Nanobody variants against peptidyl-prolyl cis-trans isomerase A-like 4G

The binder covers a surface of human peptidyl-prolyl cis-trans isomerase A-like 4G where strands and a short helical segment present hydrophobic side chains, bordered by more polar loops. All structures and binding effects described here are computed, and none is an experimental measurement.

Target sequence: MVNSVIFFDITVDGKPLGRISIKQFADKIPKTAENFRALSTGEKGFRYKGSCFHRIIPGFMCQGGDFTHPNGTGDKSIYGEKFDDENLIRKHTGSGILSMANAGPNTNGSQFFICTAKTEWLDGKHVAFGKVKERVNIVEAMEHFGYRNSKTSKKITIADCGQF

Starting nanobody: QVQLVESGGGLVQAGGSLRLSCAASGFTLFYALIAWFRRAPGKEREFVAAIDGPDGSTYYADSVKGRFTISRDHAKNTVSLQMNSLRPEDTAVYYCAAKFIIAGGADPERAYEYWGQGTRVTVSA

In silico complex, binder last:
Amino acid sequence: MVNSVIFFDITVDGKPLGRISIKQFADKIPKTAENFRALSTGEKGFRYKGSCFHRIIPGFMCQGGDFTHPNGTGDKSIYGEKFDDENLIRKHTGSGILSMANAGPNTNGSQFFICTAKTEWLDGKHVAFGKVKERVNIVEAMEHFGYRNSKTSKKITIADCGQF
Amino acid sequence: QVQLVESGGGLVQAGGSLRLSCAASGFTLFYALIAWFRRAPGKEREFVAAIDGPDGSTYYADSVKGRFTISRDHAKNTVSLQMNSLRPEDTAVYYCAAKFIIAGGADPERAYEYWGQGTRVTVSA
């Protein structure tokens, strides 16, 4: 199975910040990767386009993917409300790692995070399934709009997204 | 390794105040949901208060609302529980507990993975 590459075009209060590209490990984690791919293309009728990164913690991670509520209280996968942890083998080794947010075991939906540091305490608790393929400088720029209490100072939006 | 150490317990008269502290080592508390639980003699452990590390949201059991305040100190990597207007029924061993996830919007049934040894609070009539 070929690992897919996803793009996100990021805006800050409507102004372009840049594009990030994300490589998924679809050969090892196919169900999780397919969820993220399909939500990025919008082919199921609902998608990440227009959603925001609602939680950014400098030195830790950027979290988004809630396309039902702009505040992180919503969640929906292409398989239903939630789906099981496909595997927890891959580690949160550093900046750029893409992983699923959850509410405990076997509660994956649409929300995800991109690490901006090594977050090894999350190993075995979150399904890591990809990484930022390009330099992470756009993710680092996004990080500047976060606060220690996770609130963002500006609206960070996925203005467009899809599959290469 | 994650370690949680409670302090600040003791004997106090009803109406008095105590401040409990939970010091973390091995990880930063700001990435976790941190809670205080208590166990009174002959009773089951019960939730007291929690603070969500990432966004700072606080939650309280109804029995302590308005009297107890949970807070954190980023520089000291500690979570504190300020207990005011103490009553004899607040007598218990108080435990600090933590779990480490990036929470999404699903309705979570959260289990705490790490626990301190507890600190005893005795409120005399």
């Amino acid at each position: 199975m070929v690992n897919s590459v996803i793009f996100f075009d990021i805006t800050v209060d409507g102004k372009p910040l840049g594009r990030i590209s994300i490589k998924q490990f679809a050969d090892k984690i196919p169900k999780t990767a397919e969820n993220f791919r399909a939500l990025s293309t919008g082919e199921k009728g609902f998608r990440y386009k227009g959603s925001c990164f609602h939680r950014i913690i400098p030195g830790f991670m950027c979290q988004g993917g809630d396309f039902t509520h702009p505040n992180g209280t919503g969640d929906k996968s292409i398989y239903g409300e939630k789906f099981d942890d496909e595997n927890l083998i891959r580690k949160h080794t550093g900046s750029g790692i893409l992983s699923m947010a959850n509410a405990g075991p076997n509660t994956n939906g649409s929300q995800f995070f991109i690490c901006t540091a090594k977050t090894e305490w999350l190993d075995g608790k979150h399904v890591a399934f990809g990484k930022v393929k390009e330099r992470v400088n756009i993710v680092e720029a996004m990080e500047h709009f976060g606060y220690r209490n996770s609130k963002t100072s500006k609206k960070i939006t996925i203005a467009d997204c899809g599959q290469f | 390794q994650v370690q949680l150490v409670e302090s600040g317990g003791g004997l106090v008269q009803a109406g008095g105040s105590l401040r409990l502290s939970c010091a973390a080592s091995g990880f930063t508390l700001f990435y976790a949901l941190i809670a205080w639980f208590r166990r009174a003699p002959g009773k089951e452990r019960e939730f007291v208060a929690a603070i969500d590390g990432p966004d700072g949201s606080t939650y309280y059991a109804d029995s302590v609302k308005g009297r107890f305040t949970i807070s954190r100190d980023h520089a000291k990597n500690t979570v504190s529980l300020q207990m005011n207007s103490l009553r004899p029924e607040d007598t218990a061993v108080y435990y600090c507990a933590a779990k480490f996830i990036i929470a999404g919007g699903a309705d979570p049934e959260r289990a705490y993975e790490y626990w301190g040894q507890g600190t005893r609070v005795t409120v005399s009539a």

On the target, the strands contribute Arg55, Ile57, Phe60, Met61, Gln63 and Phe113, and the helix contributes Trp121 and Leu122. Numbering is sequential along each chain and follows no antibody scheme. Each candidate is ranked against the parent, the best design so far. The first parent is the starting nanobody, which has no reliably modelled position on the target.

1. Y31F removes a hydroxyl from CDR1, where the partners of Tyr31 cannot be assigned. The substitution is predicted to be deleterious and is dropped. The candidate also lacks a reliable pose, so contacts cannot explain the result.

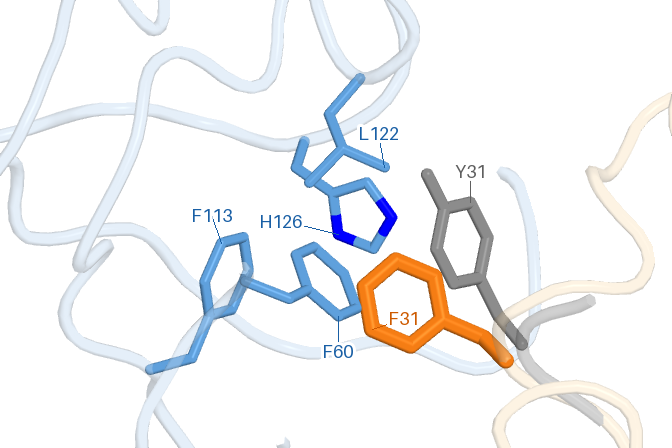
Y31F near target Phe60, Phe113, Leu122 and His126, with the parent overlaid on the candidate's pose, the old side chain gray, the new one orange and target residues blue. In every panel, a dashed line is a polar contact in that particular model; a bond that most other predictions lack is treated as absent in the text.

2. E113K reverses the charge of Glu113 in CDR3, whose contacts are likewise undefined. The candidate is predicted to bind more weakly, and the parent stays. Placement remains uncertain, so a preference for an acid here is only a tentative inference.

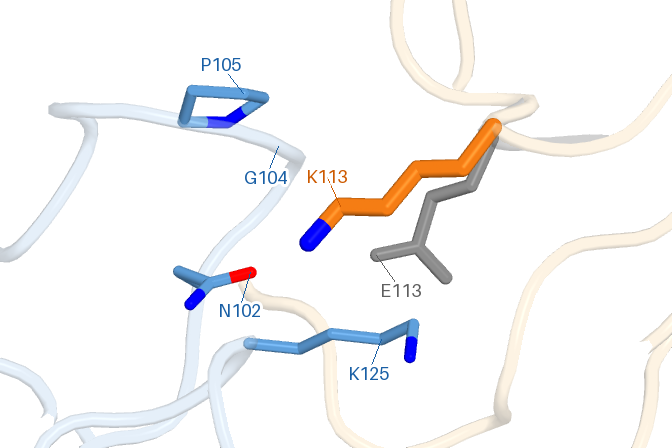
E113K near target Asn102, Gly104, Pro105 and Lys125, with the parent overlaid on the candidate's pose.

3. F30S in CDR1 and P54D in CDR2 replace two nonpolar residues that have no assignable partners. The pair is predicted to boost binding greatly, and this candidate becomes the parent. A defined pose emerges, with Asp54 against target Ile57 and Ser30 just brushing target Arg55 and Ile57. Removing a bulky ring or freeing the backbone from proline may let the loops settle, but the two effects cannot be separated.

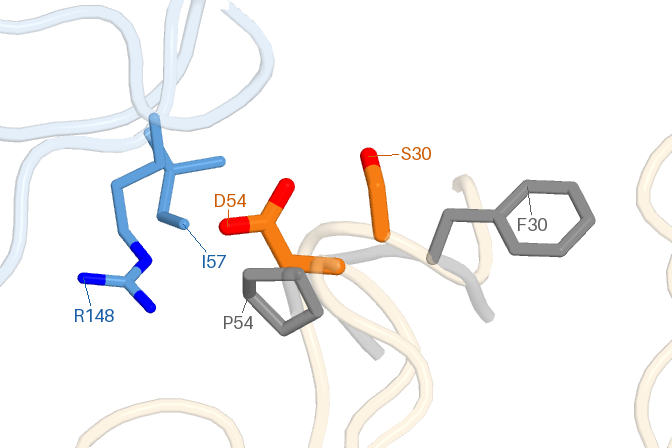
F30S and P54D with target Ile57 and Arg148, the parent superimposed on the candidate's pose.

4. D55E and A103Q lengthen two side chains. Binder Asp55 in CDR2 has no consistent partner, while binder Ala103 in CDR3 rests on target Ala101 and Asn102. The combination is computed to be strongly unfavorable and is discarded. The candidate can no longer be placed reliably. Glutamine may be too long for the space beside the target loop, though D55E could also contribute.

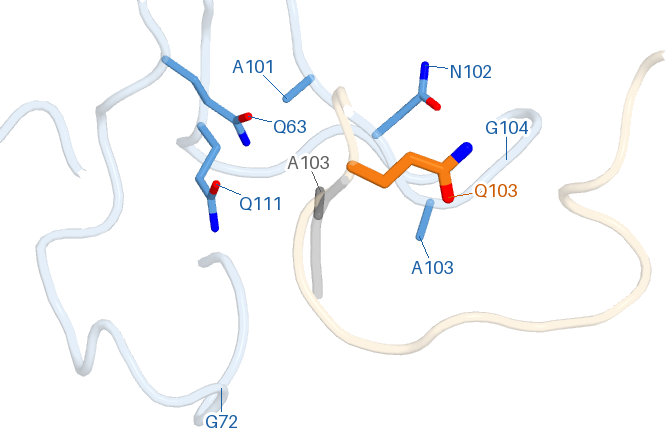
A103Q among target Gln63, Gly72, Ala101 to Gly104 and Gln111.

5. I102F changes a CDR3 residue that lies against target Arg55 and hydrogen-bonds through its backbone to target Gln63. Predicted to bind more tightly, the candidate becomes the parent. Phe102 keeps both interactions, while binder Asp54 gains packing with target Tyr147 and hydrogen bonds to target Tyr147 and Asn149. The local contacts do not explain the gain, but a longer side chain without isoleucine's branch near the backbone may seat the binder better.

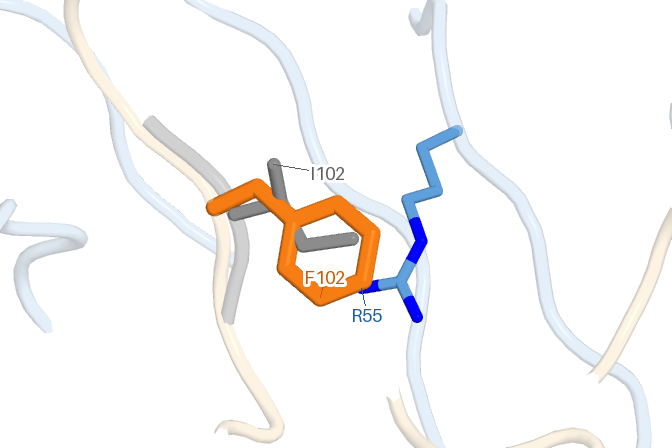
I102F beside target Arg55.

6. A103V adds two methyl groups to binder Ala103, which now touches target Ala101, Asn102 and Gln111. The substitution is predicted to be beneficial and is carried forward. Val103 retains those partners and also reaches target Asp75 and Ala103, probably filling space that alanine leaves empty.

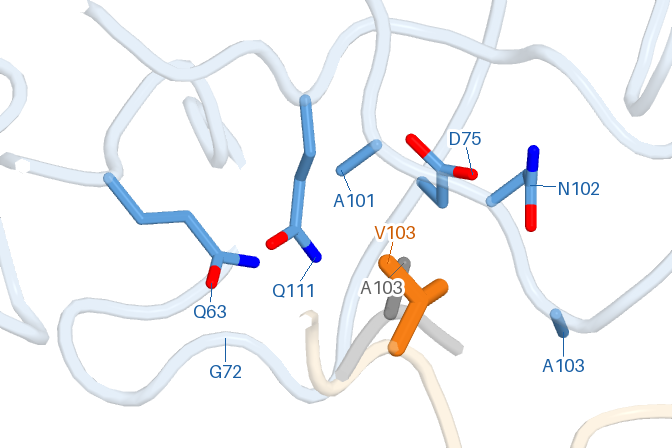
A103V among target Asp75, Ala101, Asn102, Ala103 and Gln111.

7. F100V alters a CDR3 residue whose ring meets target Phe60, Trp121 and Leu122 and whose backbone bonds to target Arg55. It is predicted to diminish binding sharply, so Phe100 stays. Valine keeps the backbone bond but reaches only Phe60 of that trio. Binder Tyr31 also loses its contacts with target Gly59 and Trp121. The ring likely bridges this hydrophobic patch, and new contacts with target Arg148 and Asn149 do not appear to compensate.

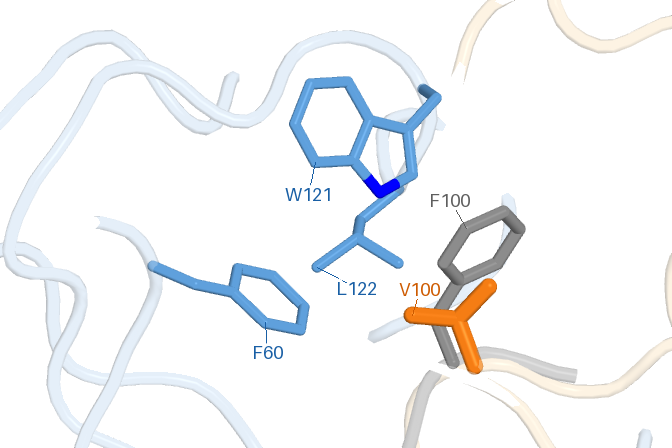
F100V against target Phe60, Trp121 and Leu122.

8. D55G comes with I101L. Binder Asp55 only grazes target Asn149, whereas Ile101 in CDR3 sits among target Phe60, Met61, Ala101, Phe113, Leu122 and His126. The pair is computed to be slightly unfavorable and is not kept. Gly55 remains peripheral, and Leu101 holds the same neighbors while adding target Gln63. CDR3 gains hydrogen bonds to target Gly72 and Asn102 but loses some packing on target Ala103 and Trp121. The pocket seems to accept either isomer, and the small cost could come from either substitution.

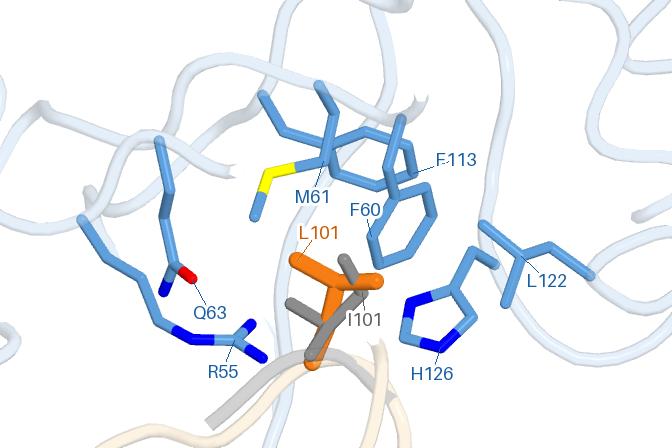
I101L among target Phe60, Met61, Gln63, Phe113, Leu122 and His126.

9. F102Q puts an amide in place of the ring lying along target Arg55. The change is predicted to be neutral, and the parent keeps Phe102. Gln102 preserves both that packing and the backbone bond to target Gln63, while binder Asp54 shifts from target Ile57 toward Ser150. Aromaticity thus seems unnecessary. Glutamine and phenylalanine both extend farther than isoleucine and lack its beta branch, which may matter more.

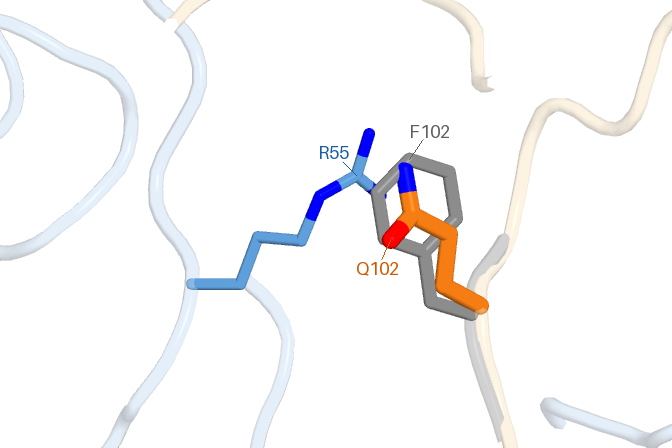
F102Q beside target Arg55.

10. A32E introduces an acid into CDR1, where Ala32 makes only glancing contact with target Arg55. It is predicted to be strongly deleterious and is dropped. No dependable pose remains. Although a nearby arginine might suggest a salt bridge, there is perhaps too little room for glutamate.

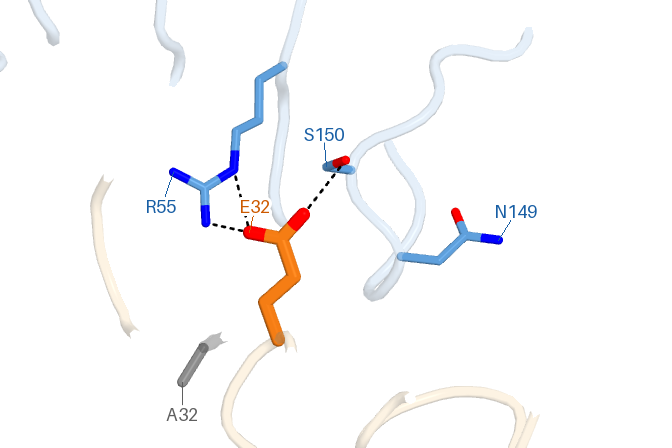
A32E near target Arg55, Asn149 and Ser150.

11. Y31K replaces a tyrosine that contacts target Ile57, Phe60 and Trp121, hydrogen-bonds to the backbone of target Gly59, and bonds through its own backbone to target Arg55. The candidate is predicted to bind more weakly, leaving the parent in place. Of these partners, Lys31 keeps only Arg55 and Phe60. Binder Asp54 gains a salt bridge to target Arg148, but a flexible, charged chain probably covers the hydrophobic surface less well than a ring.

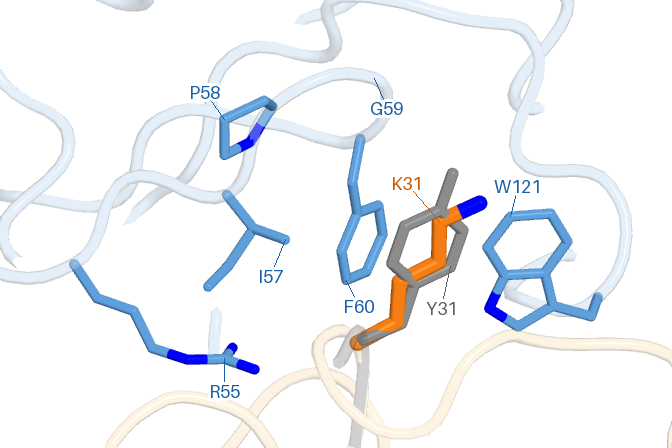
Y31K with target Arg55, Ile57, Gly59, Phe60 and Trp121.

12. Y31L and V103H change that same tyrosine and the valine nestled among target Asp75, Ala101 to Ala103 and Gln111. Together they are computed to be unfavorable, and neither is retained. Leu31 loses target Ile57 and Gly59, while His103 gains a hydrogen bond to target Asp75 but loses target Ala101. Binder Phe100 also leaves target Phe60 and Leu122. Lost packing plausibly outweighs the added hydrogen bonding, though each substitution's share is unknown.

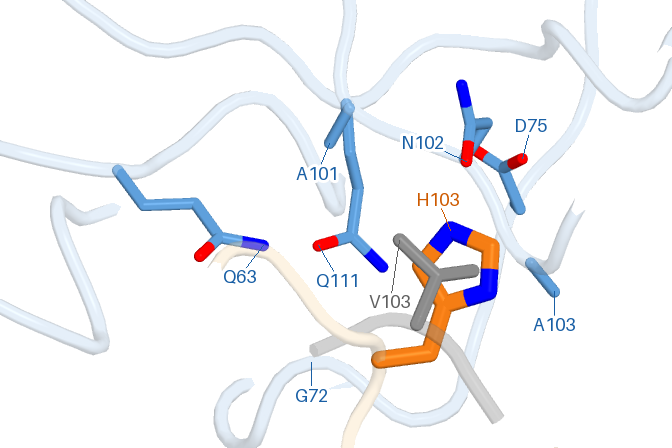
V103H among target Asp75, Ala101, Asn102, Ala103 and Gln111.

13. Y31K is paired with E113D. In the parent, Tyr31 spans target Ile57, Phe60 and Trp121, while Glu113 hydrogen-bonds to target His126 and meets target Lys125 through packing and a backbone bond. The pair is predicted to diminish binding greatly and is set aside. The pose becomes uncertain, so new contacts cannot be read. The loss exceeds that of Y31K alone, suggesting that the shorter acid adds a cost in this setting.

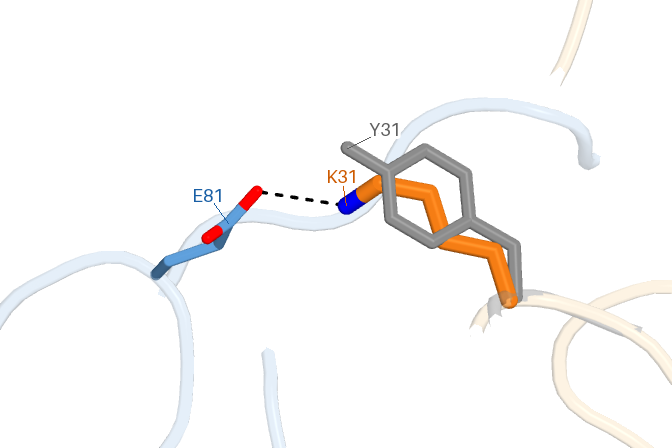
Y31K near target Glu81, with the parent overlaid on the candidate's pose.

14. R110N and E113D both alter CDR3. Binder Arg110 lies near the similarly charged target Lys82, and Glu113 engages target Lys125 and His126. The combination is predicted to be neutral, and the parent stands. Asn110 skims target Ala103 to Pro105, and Asp113 still touches target Lys125 but loses the hydrogen bonds. Relief of charge repulsion, or a new salt bridge from binder Asp54 to target Arg148, may offset that loss.

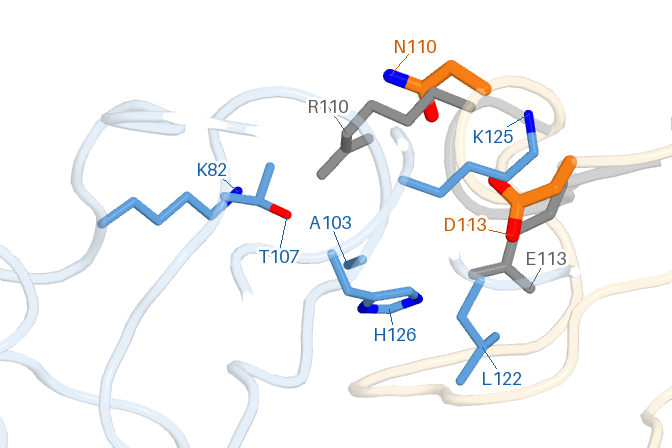
R110N and E113D with target Lys82, Ala103, Lys125 and His126.

15. Y31I and Y114M replace two tyrosines that both touch target Trp121. Tyr114 in CDR3 also bonds to that residue's backbone and leans on target Lys125. The candidate is predicted to bind more weakly and is not adopted. Ile31 keeps target Arg55, Ile57 and Phe60 and adds a backbone bond to target Arg148, but loses target Gly59 and Trp121. Met114 retains only packing on target Trp121. Neither replacement offers a ring or hydroxyl, and either could account for the decline.

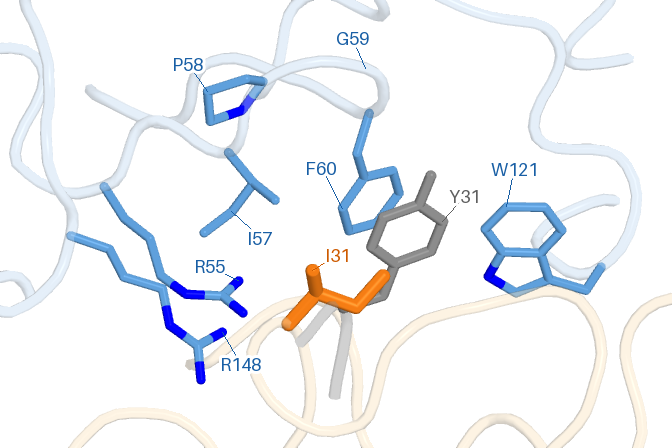
Y31I with target Arg55, Ile57, Gly59, Phe60, Trp121 and Arg148.

The best-ranked design is candidate 6, which carries F30S, P54D, I102F and A103V. It has a confidently modelled interface and is predicted to bind far more tightly than the start.

Final sequence: QVQLVESGGGLVQAGGSLRLSCAASGFTLSYALIAWFRRAPGKEREFVAAIDGDDGSTYYADSVKGRFTISRDHAKNTVSLQMNSLRPEDTAVYYCAAKFIFVGGADPERAYEYWGQGTRVTVSA

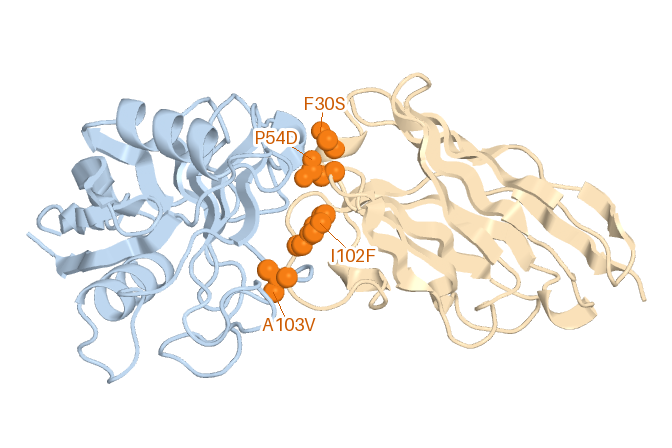
The final complex, with the target pale blue, the binder pale orange and side chains that differ from the start as orange spheres.

Against this target, the predictions favor a hydrophobic CDR3 core. Binder Phe100 spans target Phe60, Trp121 and Leu122, while an aliphatic residue at 101 fills the pocket around target Met61 and Phe113. Position 102 suits phenylalanine or glutamine along target Arg55, and position 103 suits a compact valine.

Around that core, the predictions favor tyrosine at binder position 31, which supplies both packing and a hydrogen bond, and a small alanine at 32. Ser30 and Asp54 are supported as a pair. Binder Glu113 and Tyr114 engage the edge formed by target Trp121, Lys125 and His126, though their individual contributions are less certain.

The predictions disfavor shrinking Phe100, replacing Tyr31, and placing glutamate at 32 or lysine at 113. Larger polar residues at 103 also look unfavorable, although they appear only alongside other substitutions. Extra polar contacts at the rim do not seem to repay lost hydrophobic packing.